Client: The target is shikimate kinase from Sphaerobacteraceae: MRIAVVGVCASGKTTIVRALRQAGYDAYVVAQEHSIIPDLWRRSRPDHVVVLEADLETIRQRRGPAWPEWLYRTQCDRLADARANATVTIDTGALTVDETVRAILAAIESRE

The starting nanobody, numbered sequentially along its chain, is: QVQLQESGGGLVQAGGSLRLSCAVSGISASELTTYWYRQAPGKQRELVAIIADSGVIEYADSAKGRFTISRDNTKNTVYLQMDNLKPEDTAVYYCNADREEEFYWGQGTQVTVSS

Computed backbone of the complex, before any changes:
Amino acid sequence: MRIAVVGVCASGKTTIVRALRQAGYDAYVVAQEHSIIPDLWRRSRPDHVVVLEADLETIRQRRGPAWPEWLYRTQCDRLADARANATVTIDTGALTVDETVRAILAAIESRE
Amino acid sequence: QVQLQESGGGLVQAGGSLRLSCAVSGISASELTTYWYRQAPGKQRELVAIIADSGVIEYADSAKGRFTISRDNTKNTVYLQMDNLKPEDTAVYYCNADREEEFYWGQGTQVTVSS
């Protein structure tokens, strides 16, 4: 089972992938937020795609106040195909790492 | 330890050119998304250019057509070529990078464009 994790910069992708791997899952990051290819995430043929979201205020708390709104919106737009096909979309500004991992695994189990 | 060191700033006349360097140590520059920011006196810091680890490049409107970001993996360095410089380009320029949401900053290099 292959789990692609995508999201805007500073949405928590690396932290969540590490936690999923520690739980024994084949999880990995796809840099969809940096891609002009709308469906880059599909190329690795994942069984599930997980979209992590955070609002601009949360991103600025993590990256600093100079993080531009135009870049945030561009990255959100690049995630549109992944969001439309996501097993789950999770707001990481609202949840802990453990809560996020549990929500991901619950969503995967309901689809299997 | 990942470190970023900017260089190449200085005094230049309007219409001139400078090439800024961001030397990367502790990691391959090809694993980083690298950003150039600038901060002019009395202004907020602003993003100028991005080169993603994938090689995708983005520019702020103020930089389009005059500035070029590039990466040389053999020298482990990211560059900002600045052409047709104007006095409003006067600022401290900062190299910033991330890898899987770990963030790094350089100390900055001063660019001064005289009329």

Consultant: All structures and binding changes discussed here come from a computer model, and none is a laboratory measurement.

Client: What does Glu31Leu do to the nanobody?

Consultant: Predicted binding stays about the same. Position 31 is in CDR1, and neither glutamate nor leucine keeps a steady contact with the target, which probably explains why the lost charge matters so little. The starting design remains the template, the best design so far and the basis for each new variant.

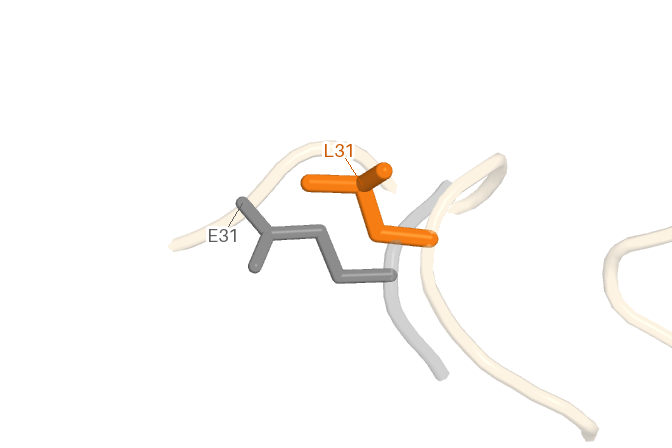
Glu31Leu, with no target residue near enough to draw; close-ups show the old side chain in gray, the new one in orange and target residues in blue. These views use one predicted model apiece and draw its polar contacts as dashes; some don't hold up in repeat predictions, and the text doesn't count them.

Client: How about Ile50Phe + Ser54Thr + Val56Asn, all in CDR2?

Consultant: There is no real predicted change, so the template stays. Phe50 rests against the target's Leu71, as isoleucine does. Ser54 grazes the target's His34, and threonine grazes both that residue and Ala31. Val56 only brushes the target's His34 and Arg78, whereas asparagine packs against His34 and hydrogen bonds to its backbone. The closer contact brings no net benefit, though the mutations could be offsetting one another.

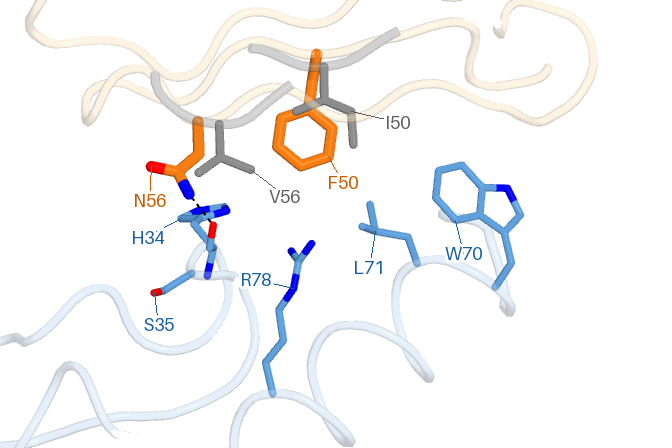
Val56Asn and Ile50Phe, with target residues His34, Ser35, Trp70, Leu71 and Arg78.

Client: And Glu101Lys in CDR3?

Consultant: This variant is less likely to bind, by the model. Glu101 hydrogen bonds to the target's backbone from Ala10 through Lys13, lies against Ala10 and Gly12, and forms a salt bridge with Lys13. That stretch resembles a phosphate-binding loop, whose backbone NH groups suit an anion. Lysine would bring the opposite charge, but the variant has no reliable pose, so repulsion is an inference.

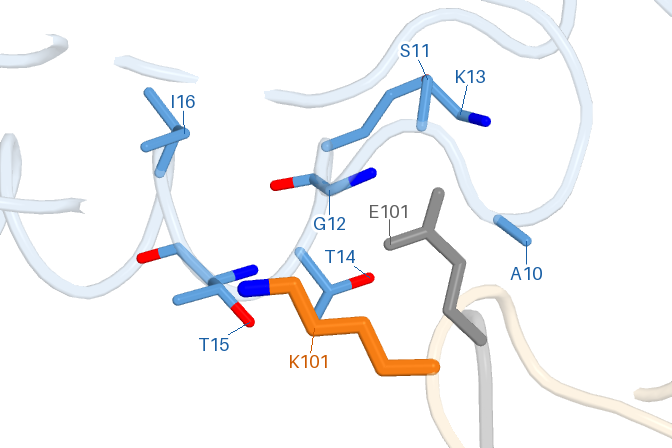
Glu101Lys laid onto the template's pose, with target residues Ala10 through Ile16.

Client: What happens with Asp98Val, in the same loop?

Consultant: It is a predicted loss. Asp98 lies against the target's Arg63 and forms a salt bridge with it. Valine has no charge to offer the arginine, which may be why the model cannot place this variant with confidence.

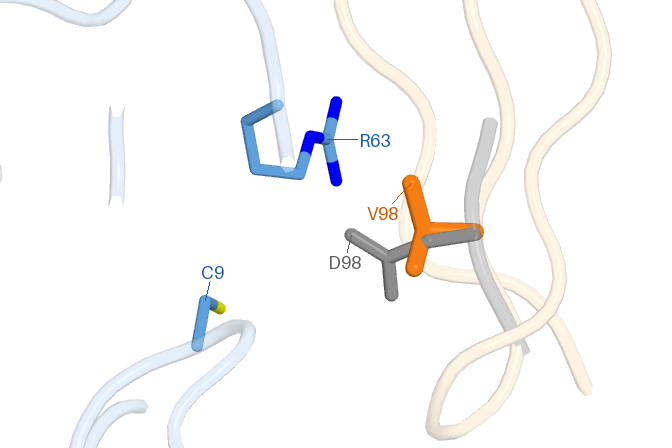
Asp98Val laid onto the template's pose, with target residues Cys9 and Arg63.

Client: What about Ile50Lys?

Consultant: The model makes it a far poorer binder, with no dependable pose. Ile50 has a hydrophobic contact with the target's Leu71, and phenylalanine keeps that contact in the earlier combination. Lysine would probably have to bury a charge against this greasy patch of helix.

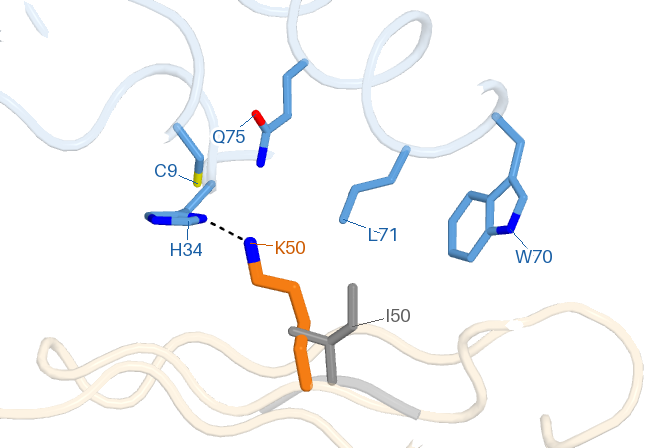
Ile50Lys, with target residues Cys9, His34, Trp70, Leu71 and Gln75.

Client: Back at position 98, how does Asp98Trp fare?

Consultant: It is predicted to impair binding. The position of the bound nanobody becomes uncertain, so I cannot assign contacts to the tryptophan. An aromatic ring can stack on arginine, but here it apparently does not replace the aspartate beside the target's Arg63. The missing carboxylate is what this variant shares with the valine one.

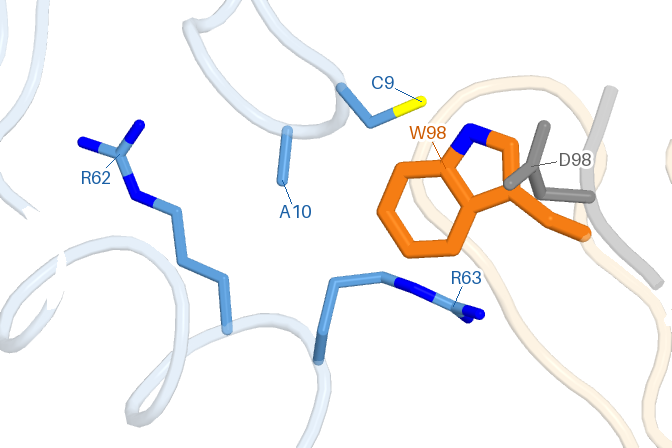
Asp98Trp, with target residues Cys9, Ala10, Arg62 and Arg63.

Client: What does Phe103Tyr do?

Consultant: It gives a predicted gain and becomes the template. Both rings, at the end of CDR3, pack against the target's Arg63. The added hydroxyl may suit the polar surroundings, but no new hydrogen bond appears, and the contacts leave the gain unexplained.

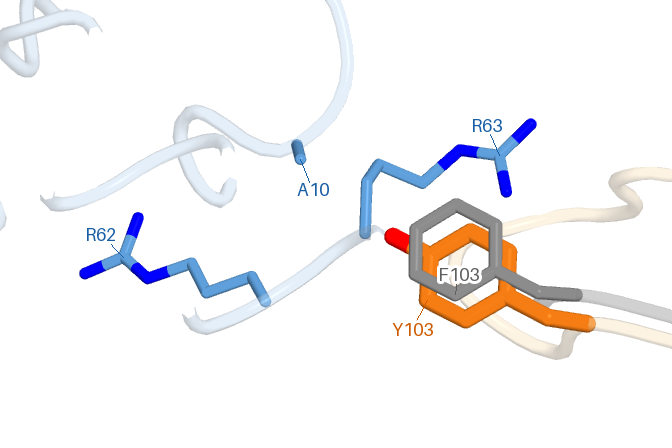
Phe103Tyr, with target residues Ala10, Arg62 and Arg63.

Client: With Tyr103 in place, what about Asp98Thr?

Consultant: That is a large predicted loss, and no convincing pose emerges. In this template Asp98 only skims the target's Arg63, so the direct contact hardly accounts for the size of the drop. Since valine, tryptophan and threonine all fare worse, aspartate may supply a useful charge near the arginine or help shape CDR3.

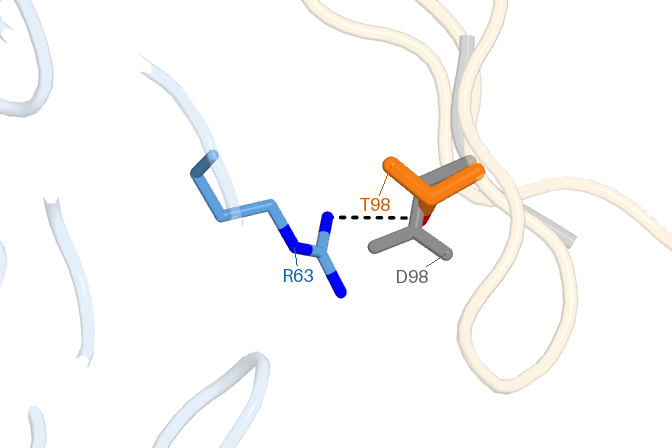
Asp98Thr, with target residue Arg63.

Client: And Asn96Tyr?

Consultant: The variant is a poorer predicted binder. Asn96, at the start of CDR3, hydrogen bonds to the target's Arg63. The much larger tyrosine probably cannot make that bond from the same place and may crowd the site, though the pose is too uncertain to show this.

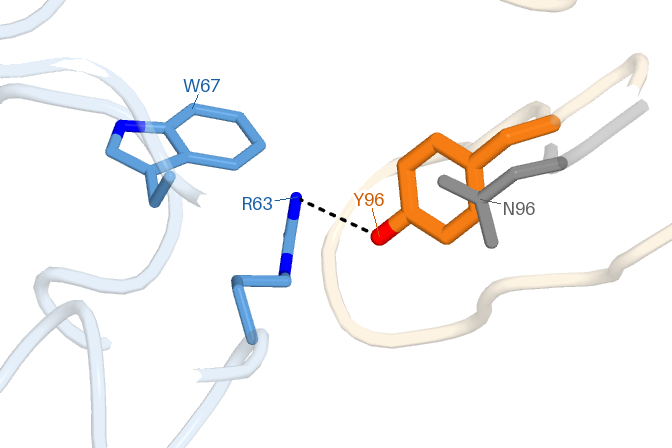
Asn96Tyr, with target residues Arg63 and Trp67.

Client: How does Tyr103Asp compare with the template?

Consultant: It is less likely to bind, according to the model. Aspartate trades the ring's packing against the target's Arg63 for a salt bridge with it. Meanwhile, the binder's Glu101 loses its contact with the target's Gly12 and its hydrogen bond to the Lys13 backbone. I infer that the ring helps seat CDR3 in a way the charge pair cannot.

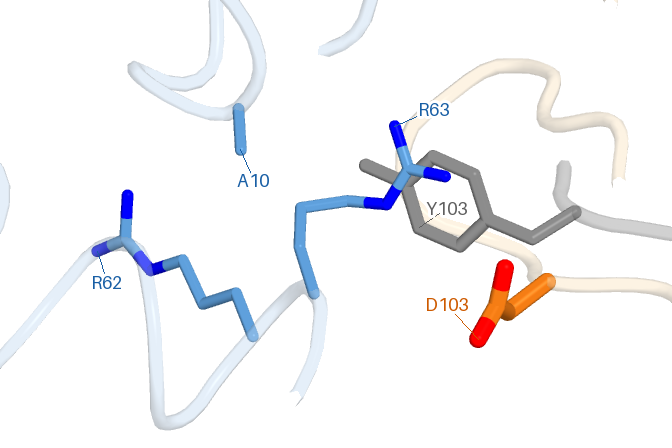
Tyr103Asp, with target residues Ala10, Arg62 and Arg63.

Client: What is the effect of Tyr59Ile in CDR2?

Consultant: Predicted binding drops. Tyr59 has only a glancing contact with the target's Trp70, and isoleucine has no steady contact at all. So small a difference at the interface says little about the cause.

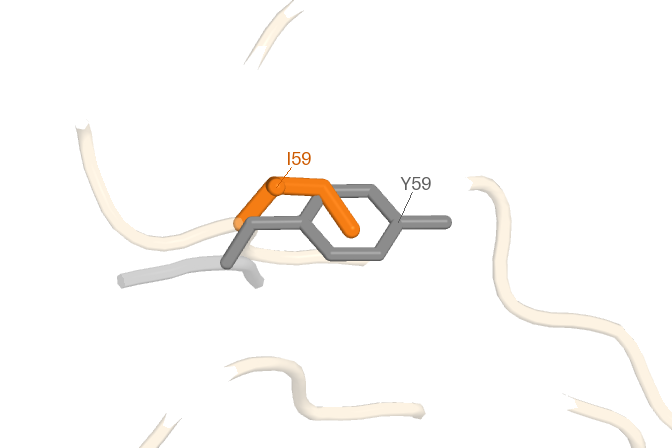
Tyr59Ile, with no target residue near enough to draw.

Client: What about Thr33Asp + Glu58Gln + Glu100Met?

Consultant: Together they are predicted to improve binding, and all three enter the template. In CDR1, Asp33 keeps threonine's packing against the target's His34 and adds a hydrogen bond, for which a carboxylate is well suited. In CDR2, Gln58 still lies against the target's Trp70 but gives up glutamate's salt bridge with Arg78.

In CDR3, Glu100 only brushes the target's Thr14 before the change, while Met100 packs against it and bonds to it through the backbone. The binder's Glu101 also gains hydrogen bonds to the backbone of the target's Ala10 and Ser11. With the mutations arriving together, none can be given the credit.

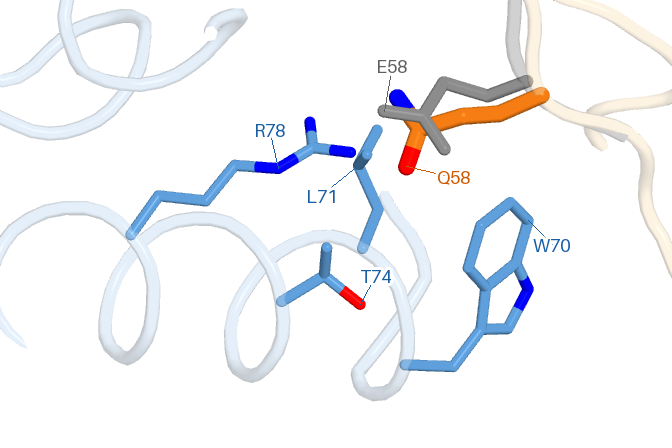
Glu58Gln, with target residues Trp70, Leu71, Thr74 and Arg78.

Client: And Tyr59Thr on that template?

Consultant: It comes out as a predicted loss. Threonine grazes the target's Trp70 just as tyrosine does, so the contacts do not explain it. With isoleucine also faring worse, the tyrosine ring may be supporting the nanobody's own structure around CDR2.

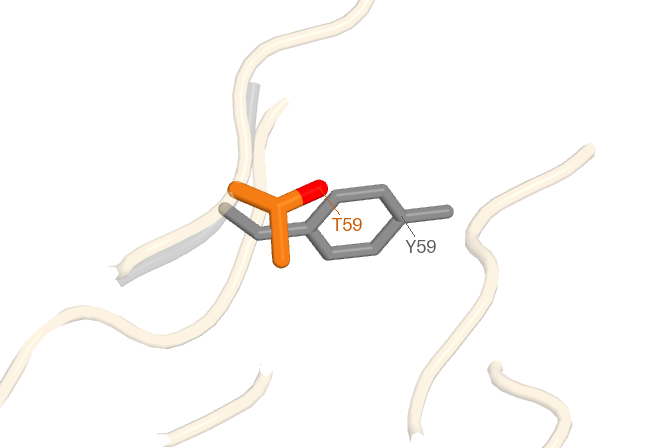
Tyr59Thr, with no target residue near enough to draw.

Client: What does Val56Leu do?

Consultant: This variant is far more likely to bind, by the model, and takes over as the template. Valine only just reaches the target's His34 and Arg78, while the longer leucine packs against His34. The binder's Gln58 gains a hydrogen bond to the target's Arg78, although Glu101 loses its bond to the Ala10 backbone.

Better nonpolar coverage of the histidine is a plausible cause. Asparagine at 56 also reaches it without a net gain, but comes with other mutations on an earlier template, so reach alone may not be enough.

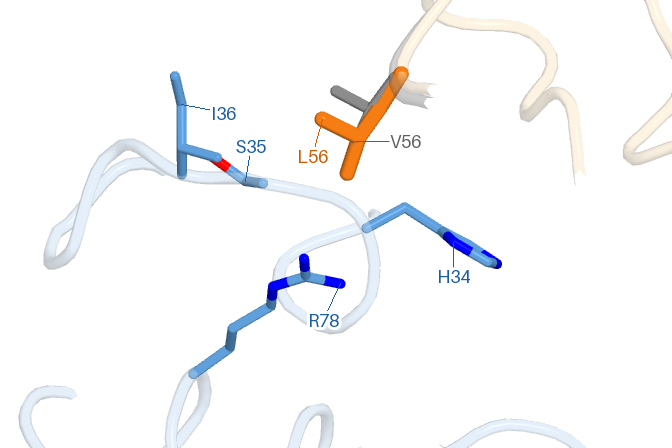
Val56Leu, with target residues His34, Ser35, Ile36 and Arg78.

Client: How about Asp33Phe + Ile50Val + Asn96Leu?

Consultant: The model predicts a severe loss and finds no trustworthy pose. Phenylalanine and leucine cannot make the side-chain hydrogen bonds that Asp33 and Asn96 form with the target's His34 and Arg63, respectively. Valine also offers less surface to the target's Leu71. Any of these could contribute, and this variant does not separate them.

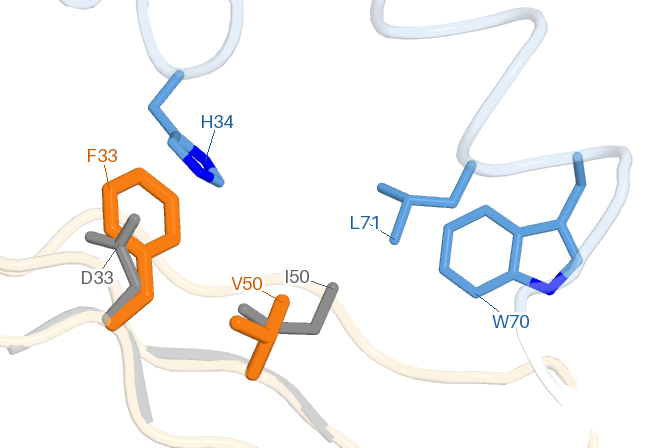
Asp33Phe and Ile50Val laid onto the template's pose, with target residues His34, Trp70 and Leu71.

Client: What happens with Met100Glu?

Consultant: Predicted binding is essentially unchanged, and the template keeps Met100. Both residues pack against the target's Thr14 and hydrogen bond to it through their backbone. Glutamate adds a salt bridge with the target's Arg18, to no evident benefit. The shared contacts seem to matter more than the charge, and methionine looks dispensable in this template.

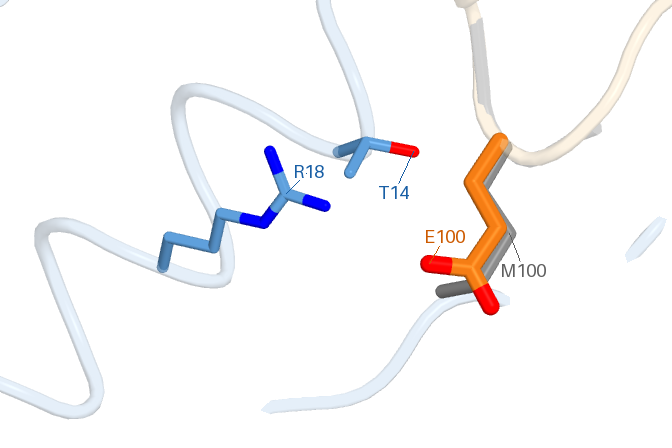
Met100Glu, with target residues Thr14 and Arg18.

Client: Which design is best overall?

Consultant: It is the one carrying Thr33Asp + Val56Leu + Glu58Gln + Glu100Met + Phe103Tyr, a far better predicted binder than the start, with a confidently modelled interface.

Its sequence is: QVQLQESGGGLVQAGGSLRLSCAVSGISASELDTYWYRQAPGKQRELVAIIADSGLIQYADSAKGRFTISRDNTKNTVYLQMDNLKPEDTAVYYCNADRMEEYYWGQGTQVTVSS

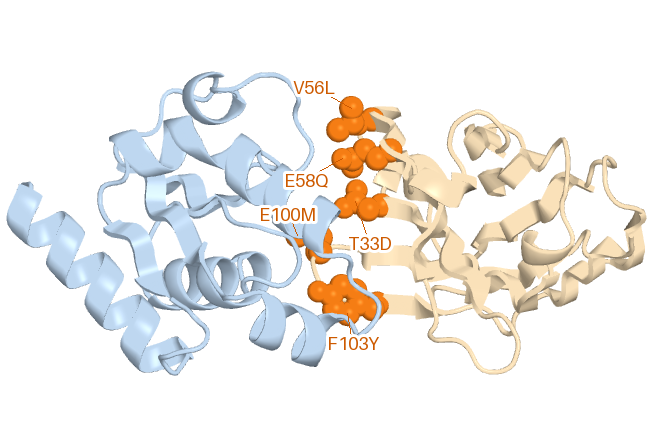
The whole final complex, with the target in pale blue, the binder in pale orange and the side chains that differ from the start as orange spheres.

Client: So what does this target want from a binder?

Consultant: In CDR3, the predictions favor a glutamate at 101, bonded to the target's backbone from Ser11 through Thr14, with either methionine or glutamate beside it at 100. Around the target's Arg63, they favor the binder's compact, polar Asn96 and an aromatic ring at 103, preferably tyrosine. Asp98 is worth keeping too, although it has no firm contact in the final model.

At the target's His34, the favored arrangement has the binder's Leu56 and Ala52 packing against the histidine and Asp33 hydrogen bonding to it, while Gln58 bonds to the target's Arg78. Position 50 suits a hydrophobic side chain against the target's Leu71. The binder's Tyr35, Tyr37, Arg45 and Leu47 cover the target's Arg63, Ala66, Trp67, Pro68 and Trp70, but no variant probes them.

The predictions argue against lysine at 50 or 101, a bulky ring at 96, and replacing Asp98 or Tyr59. They also discourage adding a salt bridge for its own sake: it brings nothing at 100, and at 103 it does not make up for the lost ring.